# Changing a nanobody against a bacterial stress-response A/B barrel protein

Target, a bacterial stress-response A/B barrel domain-containing protein: MTKHYGMFQFKEGVTEEEITLCFVTMKAMVGKIPGLLNMEYGPYDSTEGLNDGYTHGFIMDFESPEAREAYLPHPIHEEVKALVVPKLERVVVFDFNI

Starting nanobody, numbered sequentially rather than by an antibody scheme: EVQLVESGGGLVQPGGSLTLSCAASGFDISKYLTAWYRQAPGKKRELVAGISKSGLVAYMDSVKGRFTISRDNAKNSVYLQMNSLRAEDTAVYYCARLSPSYYPPRYHDHWGQGTLVTVSS

This is the structural model for those sequences.
Amino acid sequence: MTKHYGMFQFKEGVTEEEITLCFVTMKAMVGKIPGLLNMEYGPYDSTEGLNDGYTHGFIMDFESPEAREAYLPHPIHEEVKALVVPKLERVVVFDFNI
Amino acid sequence: EVQLVESGGGLVQPGGSLTLSCAASGFDISKYLTAWYRQAPGKKRELVAGISKSGLVAYMDSVKGRFTISRDNAKNSVYLQMNSLRAEDTAVYYCARLSPSYYPPRYHDHWGQGTLVTVSS
Repeated sequence: MTKHYGMFQFKEGVTEEEITLCFVTMKAMVGKIPGLLNMEYGPYDSTEGLNDGYTHGFIMDFESPEAREAYLPHPIHEEVKALVVPKLERVVVFDFNI
Repeated sequence: EVQLVESGGGLVQPGGSLTLSCAASGFDISKYLTAWYRQAPGKKRELVAGISKSGLVAYMDSVKGRFTISRDNAKNSVYLQMNSLRAEDTAVYYCARLSPSYYPPRYHDHWGQGTLVTVSS
């Protein structure tokens, strides 16, 4: 199983409604892109404060590294990126196998 | 002129069904993400469902399995089929067009006036 883990910092002025739409639309890719098994997301909520200014995180489960590689150029993923990426100040992604 | 007009709201009993319509004019609805939102009295507005340019549909968990969003490009319209309605679905429902381009200062959302759905016995 491959974990596709990312964190977002949204641009100033992006509303909670817009943020919700971004994540709900990302989650809708589950079951539409082969090998994308699940996605969870949420806002940063720790008092530890080690988030480096990132405000939200997500984690996706892929059945294999091959499924994750096929996801990257997938037309549905590209459409969802076009919705989400313009609203981001920064993004970092960290993928790993388990 | 860009316009969105919601219709189809009304009074319905619990367990009932309604179809809401969102008729677009002044733009091609197939080139935008369209979403339904709702606002109950005393509550903040919340997302219900969205449909992307390619037809990818997204639902909030509270309505998943009961509501269906769809689009008819020939009629330049988006629909929300609401089944198994509950009292907590009582709200004013809005459809909204989300800009495909970058956020402020040139970002413009367009919202309809809303249509009231009341679920009551």

All structures and binding outcomes here were computed predictions, not laboratory measurements.

1. Making A58Q/Y103R/D109R in the binder lowered predicted binding relative to the starting design, the initial reference. The changes put a polar amide in CDR2 and two positive charges in CDR3. Neither design could be placed reliably on the target, so contacts offered no explanation, and the reference stayed.

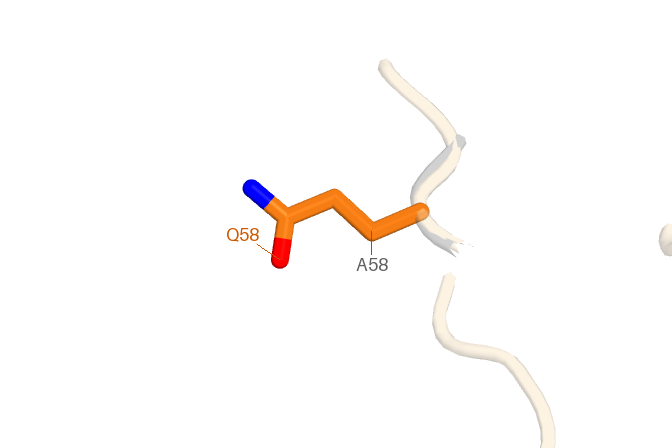
The binder's A58Q change, with no target residue near enough to draw; close-ups show old side chains in gray, new ones in orange and target residues in blue. These views use one predicted model apiece and draw its polar contacts as dashes; the description keeps to bonds found in a majority of the models.

2. The K53E/S54D/L98V variant was predicted to engage the target less strongly than the reference did. It added two acids to CDR2 and shortened a hydrophobic side chain in CDR3. Its position on the target remained uncertain, leaving the cause unclear, and it was set aside.

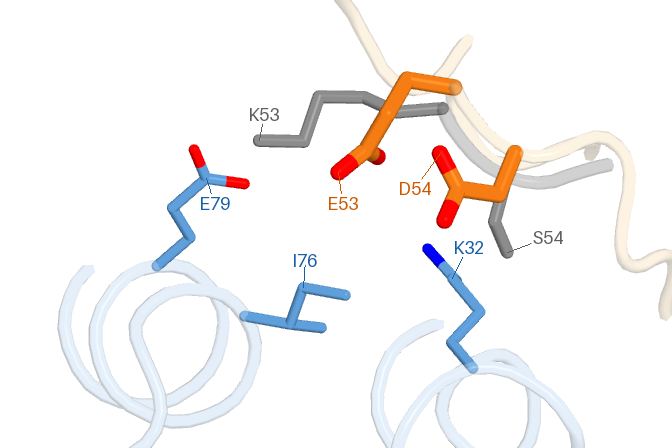
The binder's S54D and K53E changes, with target K32, I76 and E79.

3. In silico, the K53Y variant's affinity declined relative to the reference. An aromatic ring replaced a flexible, positively charged CDR2 side chain, but there was no dependable complex to interpret. The lysine was kept.

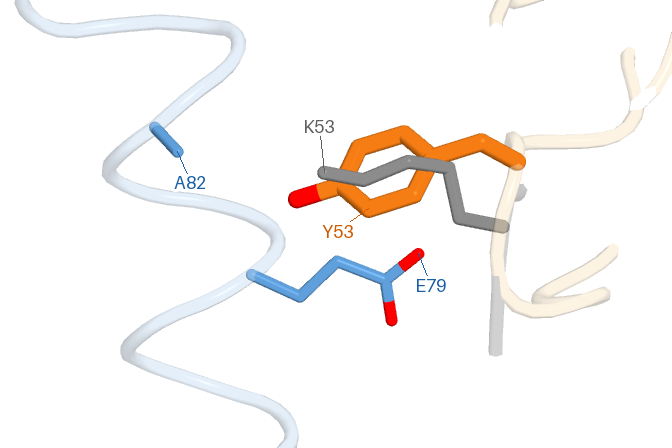
The binder's K53Y change, with target E79 and A82.

4. With L56N in the binder, predicted binding went down. This exchanged a hydrophobic CDR2 side chain for a polar one, again without a settled binding mode to explain the result. The starting design remained the reference.

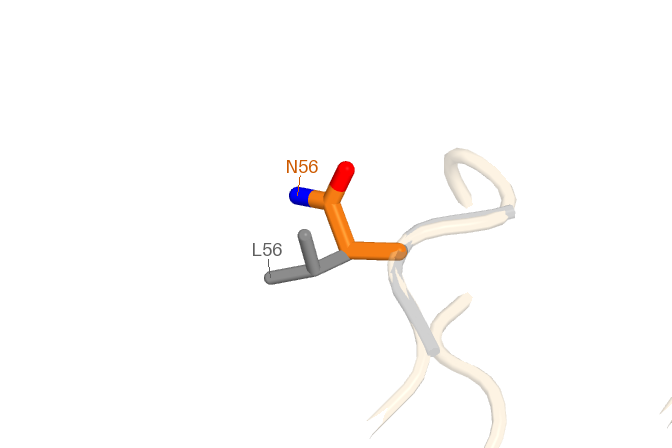
The binder's L56N change, with no target residue near enough to draw.

5. The D109N variant was predicted to engage the target far more strongly than the reference did. The binder now took up a well-defined position, with N109 in CDR3 just grazing target E18. So slight a contact hardly explained the gain, but replacing an acid with a neutral amide may have relieved repulsion from that glutamate. The earlier D109R had also removed the acid, though with a much longer side chain and two accompanying changes. The D109N variant became the reference.

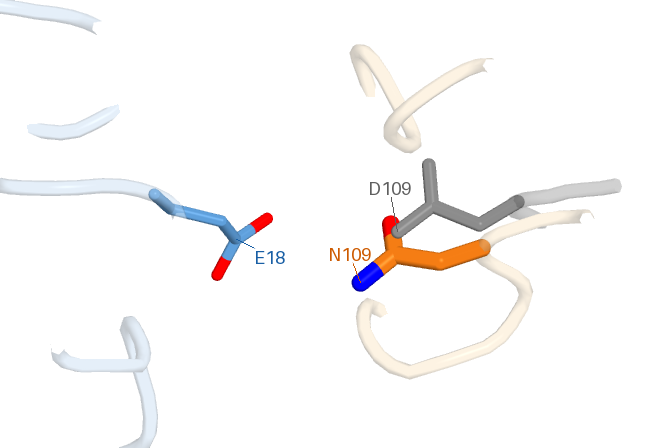
The binder's D109N change, with target E18.

6. In silico, the K53R/S54Y/L56F variant's affinity fell sharply. In the reference's CDR2, the backbones of K53 and S54 and the hydroxyl of S54 hydrogen-bonded to target E79, while L56 rested against target A28. The variant lost its reliable placement. Larger side chains may have disturbed the loop's fit against the target helices, though none could be blamed individually. The reference stood.

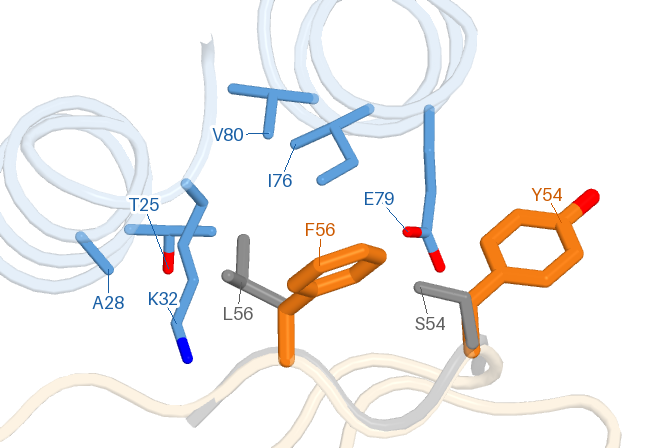
The binder's L56F and S54Y changes, with target residues including A28, I76 and E79.

7. Making S52R/S54R/Y103E/R106L sent predicted binding far down. Both CDR2 serines had hydrogen-bonded to target E79, whereas binder Y103 and R106 in CDR3 had made no lasting contact. Arginine can pair with glutamate, but this site may have lacked room for such long side chains, and the CDR3 charge changes could also have mattered. The variant had no clear binding mode and was dropped.

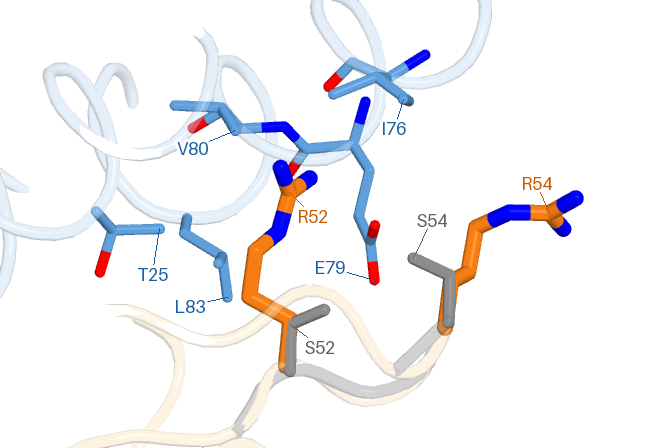
The binder's S52R and S54R changes, with target residues including T25, E79 and L83.

8. The S52T variant engaged the target more strongly than the reference in the prediction. Threonine kept this CDR2 position's hydrogen bond to target E79 and also packed against that residue. Its extra methyl group probably improved the fit while preserving the hydroxyl. S52T was carried forward with D109N.

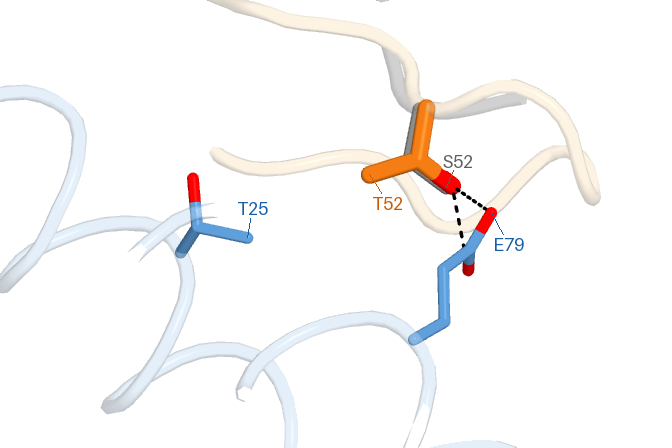
The binder's S52T change, with target T25 and E79.

9. The A58Y variant's computed affinity declined steeply relative to the reference. The small CDR2 alanine had sat against target V24, and with tyrosine the binder could no longer be placed with confidence. The ring was probably too large for that space, and A58 was retained.

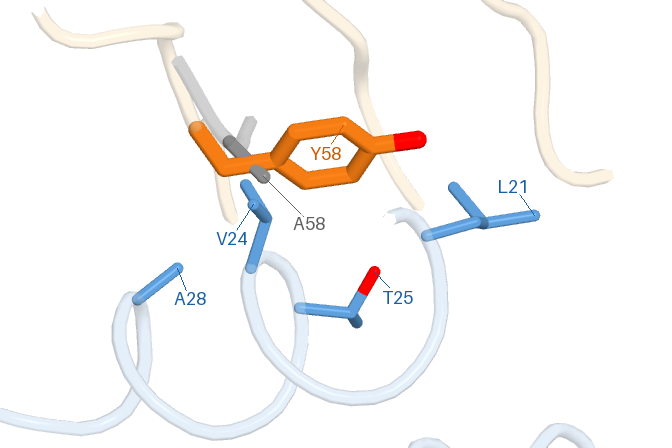
The binder's A58Y change, with target L21, V24, T25 and A28.

10. With L33F/T52R/L56T, predicted binding dropped greatly. Binder L33 in CDR1 had lain against target L21 and L83, while in CDR2, T52 had hydrogen-bonded to target E79 and L56 had met target A28. No reliable complex remained. Crowding at positions 33 and 52, loss of the T52 hydroxyl or poorer hydrophobic contact at 56 could each have contributed. None of the changes was kept.

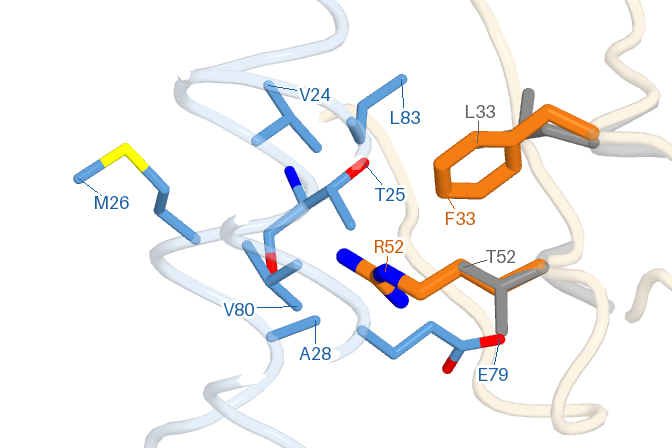
The binder's L33F and T52R changes, with target residues including T25, E79 and L83.

11. The L33V/L98Y/Y103D variant was predicted to engage the target far more strongly than the reference did. In CDR3, L98 had contacted only target L21, but Y98 also reached target E18, L83 and K87 and hydrogen-bonded to the L83 backbone. The binder's smaller V33 kept target L83 and gave up L21, which binder A35 now met. Binder S99 gained a backbone hydrogen bond to target K87, although T52 lost its packing against target E79. Position 103 made no persistent contact in either design. Tyrosine's broad ring and hydroxyl plausibly suited this partly hydrophobic, partly polar patch, with valine making room, but no variant separated their effects. All three changes entered the reference.

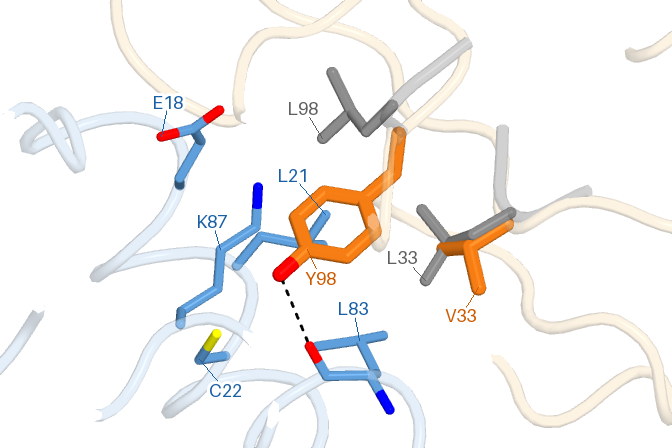
The binder's L98Y and L33V changes, with target E18, L21, C22, L83 and K87.

12. In silico, the Y107G variant's affinity was about on par with the reference. This CDR3 position lost its backbone hydrogen bond to target K87, but binder S101 gained one, and binder Y102 and H108 came against target E12 and E18, respectively. The loop appeared to compensate by rearranging. The reference was unchanged.

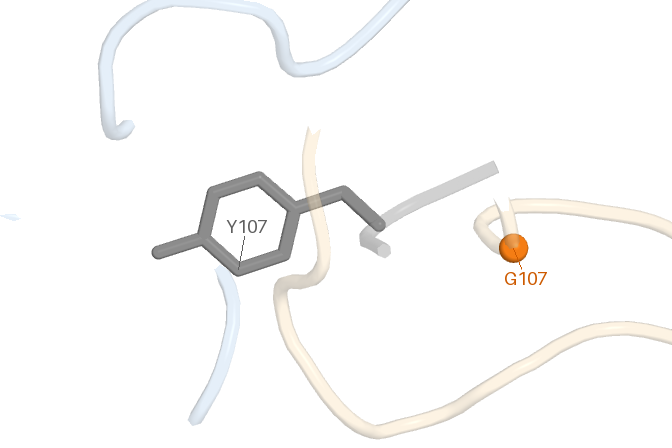
The binder's Y107G change, with no target residue near enough to draw.

13. Making K53R alone lowered predicted binding greatly. This CDR2 position kept its charge and its backbone hydrogen bond to target E79. In CDR3, however, Y98 lost its bond to the target L83 backbone and S99 lost its bond to target K87, while Y102 gained contact with K87. A conservative change in one loop thus seemed to unsettle another. Lysine stayed.

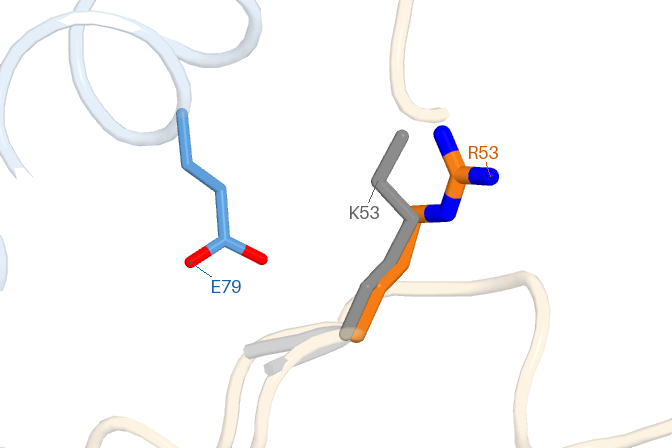
The binder's K53R change, with target E79.

14. The V33L/S54G/S99P/Y107G variant was predicted to engage the target far less strongly than the reference did. In CDR2, G54 lacked serine's side-chain bond to target E79, and in CDR3, P99 and G107 both lost backbone bonds to target K87. Restored L33 regained target L21 as binder A35 lost it. Binder Y37 lost its bond to the target E17 backbone, and Y98 left target E18. New packing of binder T52 and L56 against target E79 and I76 apparently could not offset these scattered losses, and the variant was discarded.

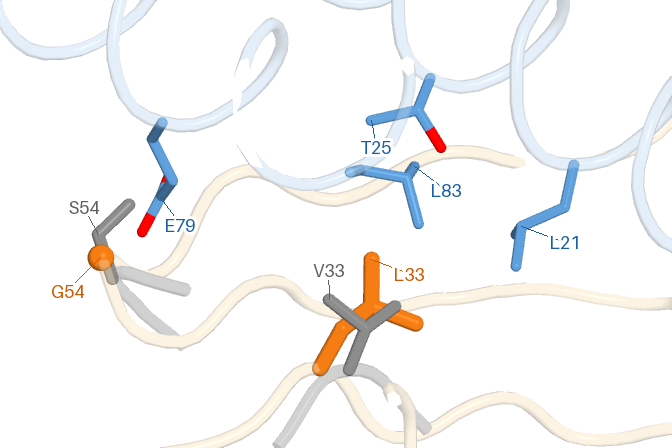
The binder's V33L and S54G changes, with target L21, T25, E79 and L83.

15. The G50D/T52Q/V57I/Y107I variant's computed affinity fell far below the reference's. In CDR2, G50 had only brushed target L21, whereas D50 pressed against it and hydrogen-bonded to target T25. Binder Q52 contacted target T25 and E79 without threonine's hydrogen bond, position 57 still only skimmed target A28, and L56 gained target I76. Meanwhile, I107 in CDR3 lost the bond to target K87, and binder V33, A35 and Y37 lost interactions with target L83, L21 and E17, respectively. Added bulk in CDR2 may have made local contacts at the expense of the wider fit. The reference was retained.

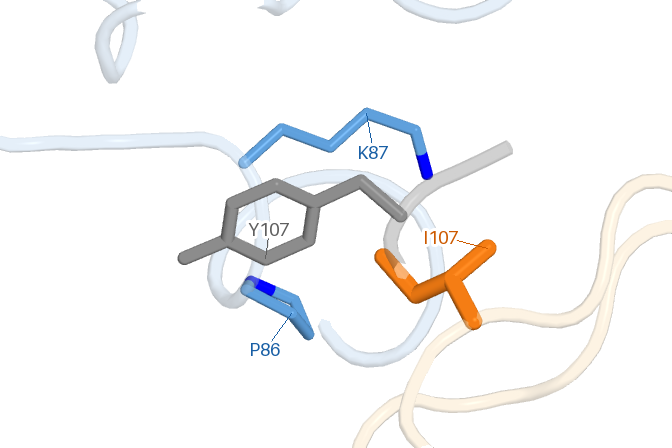
The binder's Y107I change, with target P86 and K87.

16. With S54M/V57L/Y102K/Y107G, predicted binding went up. In CDR2, M54 gave up the side-chain bond to target E79 but kept the backbone bond and lay against target P75 and E79. Binder T52 regained packing against E79, while position 57 stayed at the fringe of target A28. In CDR3, K102 reached target P86 where tyrosine had made no stable contact, and G107 kept the backbone bond to target K87. The flexible methionine and lysine chains may have added useful packing against the prolines, though neither was tested alone. All four changes were kept.

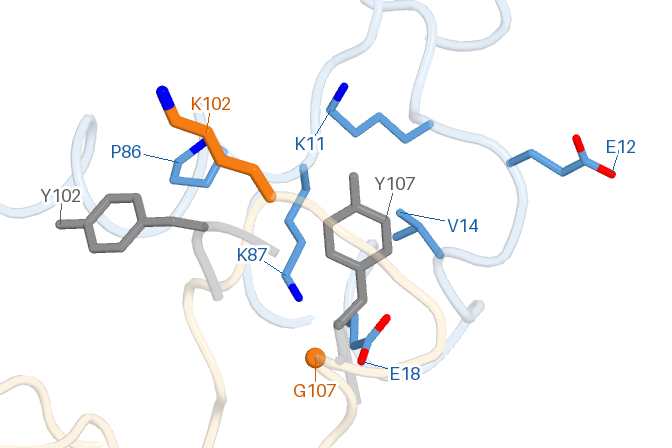
The binder's Y107G and Y102K changes, with target residues including E12, E18, P86 and K87.

The best design overall carried L33V/S52T/S54M/V57L/L98Y/Y102K/Y103D/Y107G/D109N. Its interface was modelled with confidence, and it was predicted to bind far better than the start.

Final sequence: EVQLVESGGGLVQPGGSLTLSCAASGFDISKYVTAWYRQAPGKKRELVAGITKMGLLAYMDSVKGRFTISRDNAKNSVYLQMNSLRAEDTAVYYCARYSPSKDPPRGHNHWGQGTLVTVSS

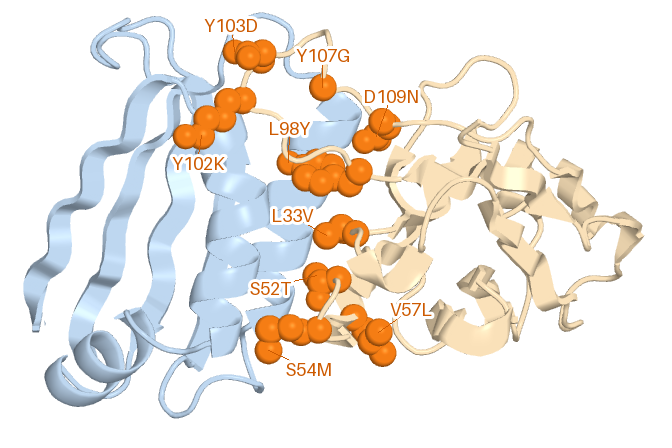
The whole final complex, with the target in pale blue, the binder in pale orange and side chains that differ from the start as orange spheres.

Against this target, the predictions favored close hydrophobic packing on the helical surface around L21, V24, A28 and L83. The binder supplied it with compact V33, A35 and A58, leucines at 47 and 56, and a tyrosine at 98 that both packed and hydrogen-bonded. Target E79 was best met by threonine at binder position 52 and the backbones of K53 and M54, and target K87 by the CDR3 backbone at 99 and 107. Flexible side chains at binder positions 54 and 102 reached target P75 and P86.

Near the acidic target stretch of E16, E17 and E18, the predictions favored neutral asparagine over aspartate at binder position 109. Binder H108 hydrogen-bonded to E18, framework K44 and R45 formed salt bridges with E16 and E17, and framework Y37 and W111 also met E17, though none of these five was varied.

The clearest changes to avoid were tyrosine at 58 and arginine or tyrosine at 53. Arginine or glutamine at 52, phenylalanine at 33, aspartate at 50 and proline at 99 also accompanied large predicted losses, but were tried only in combination.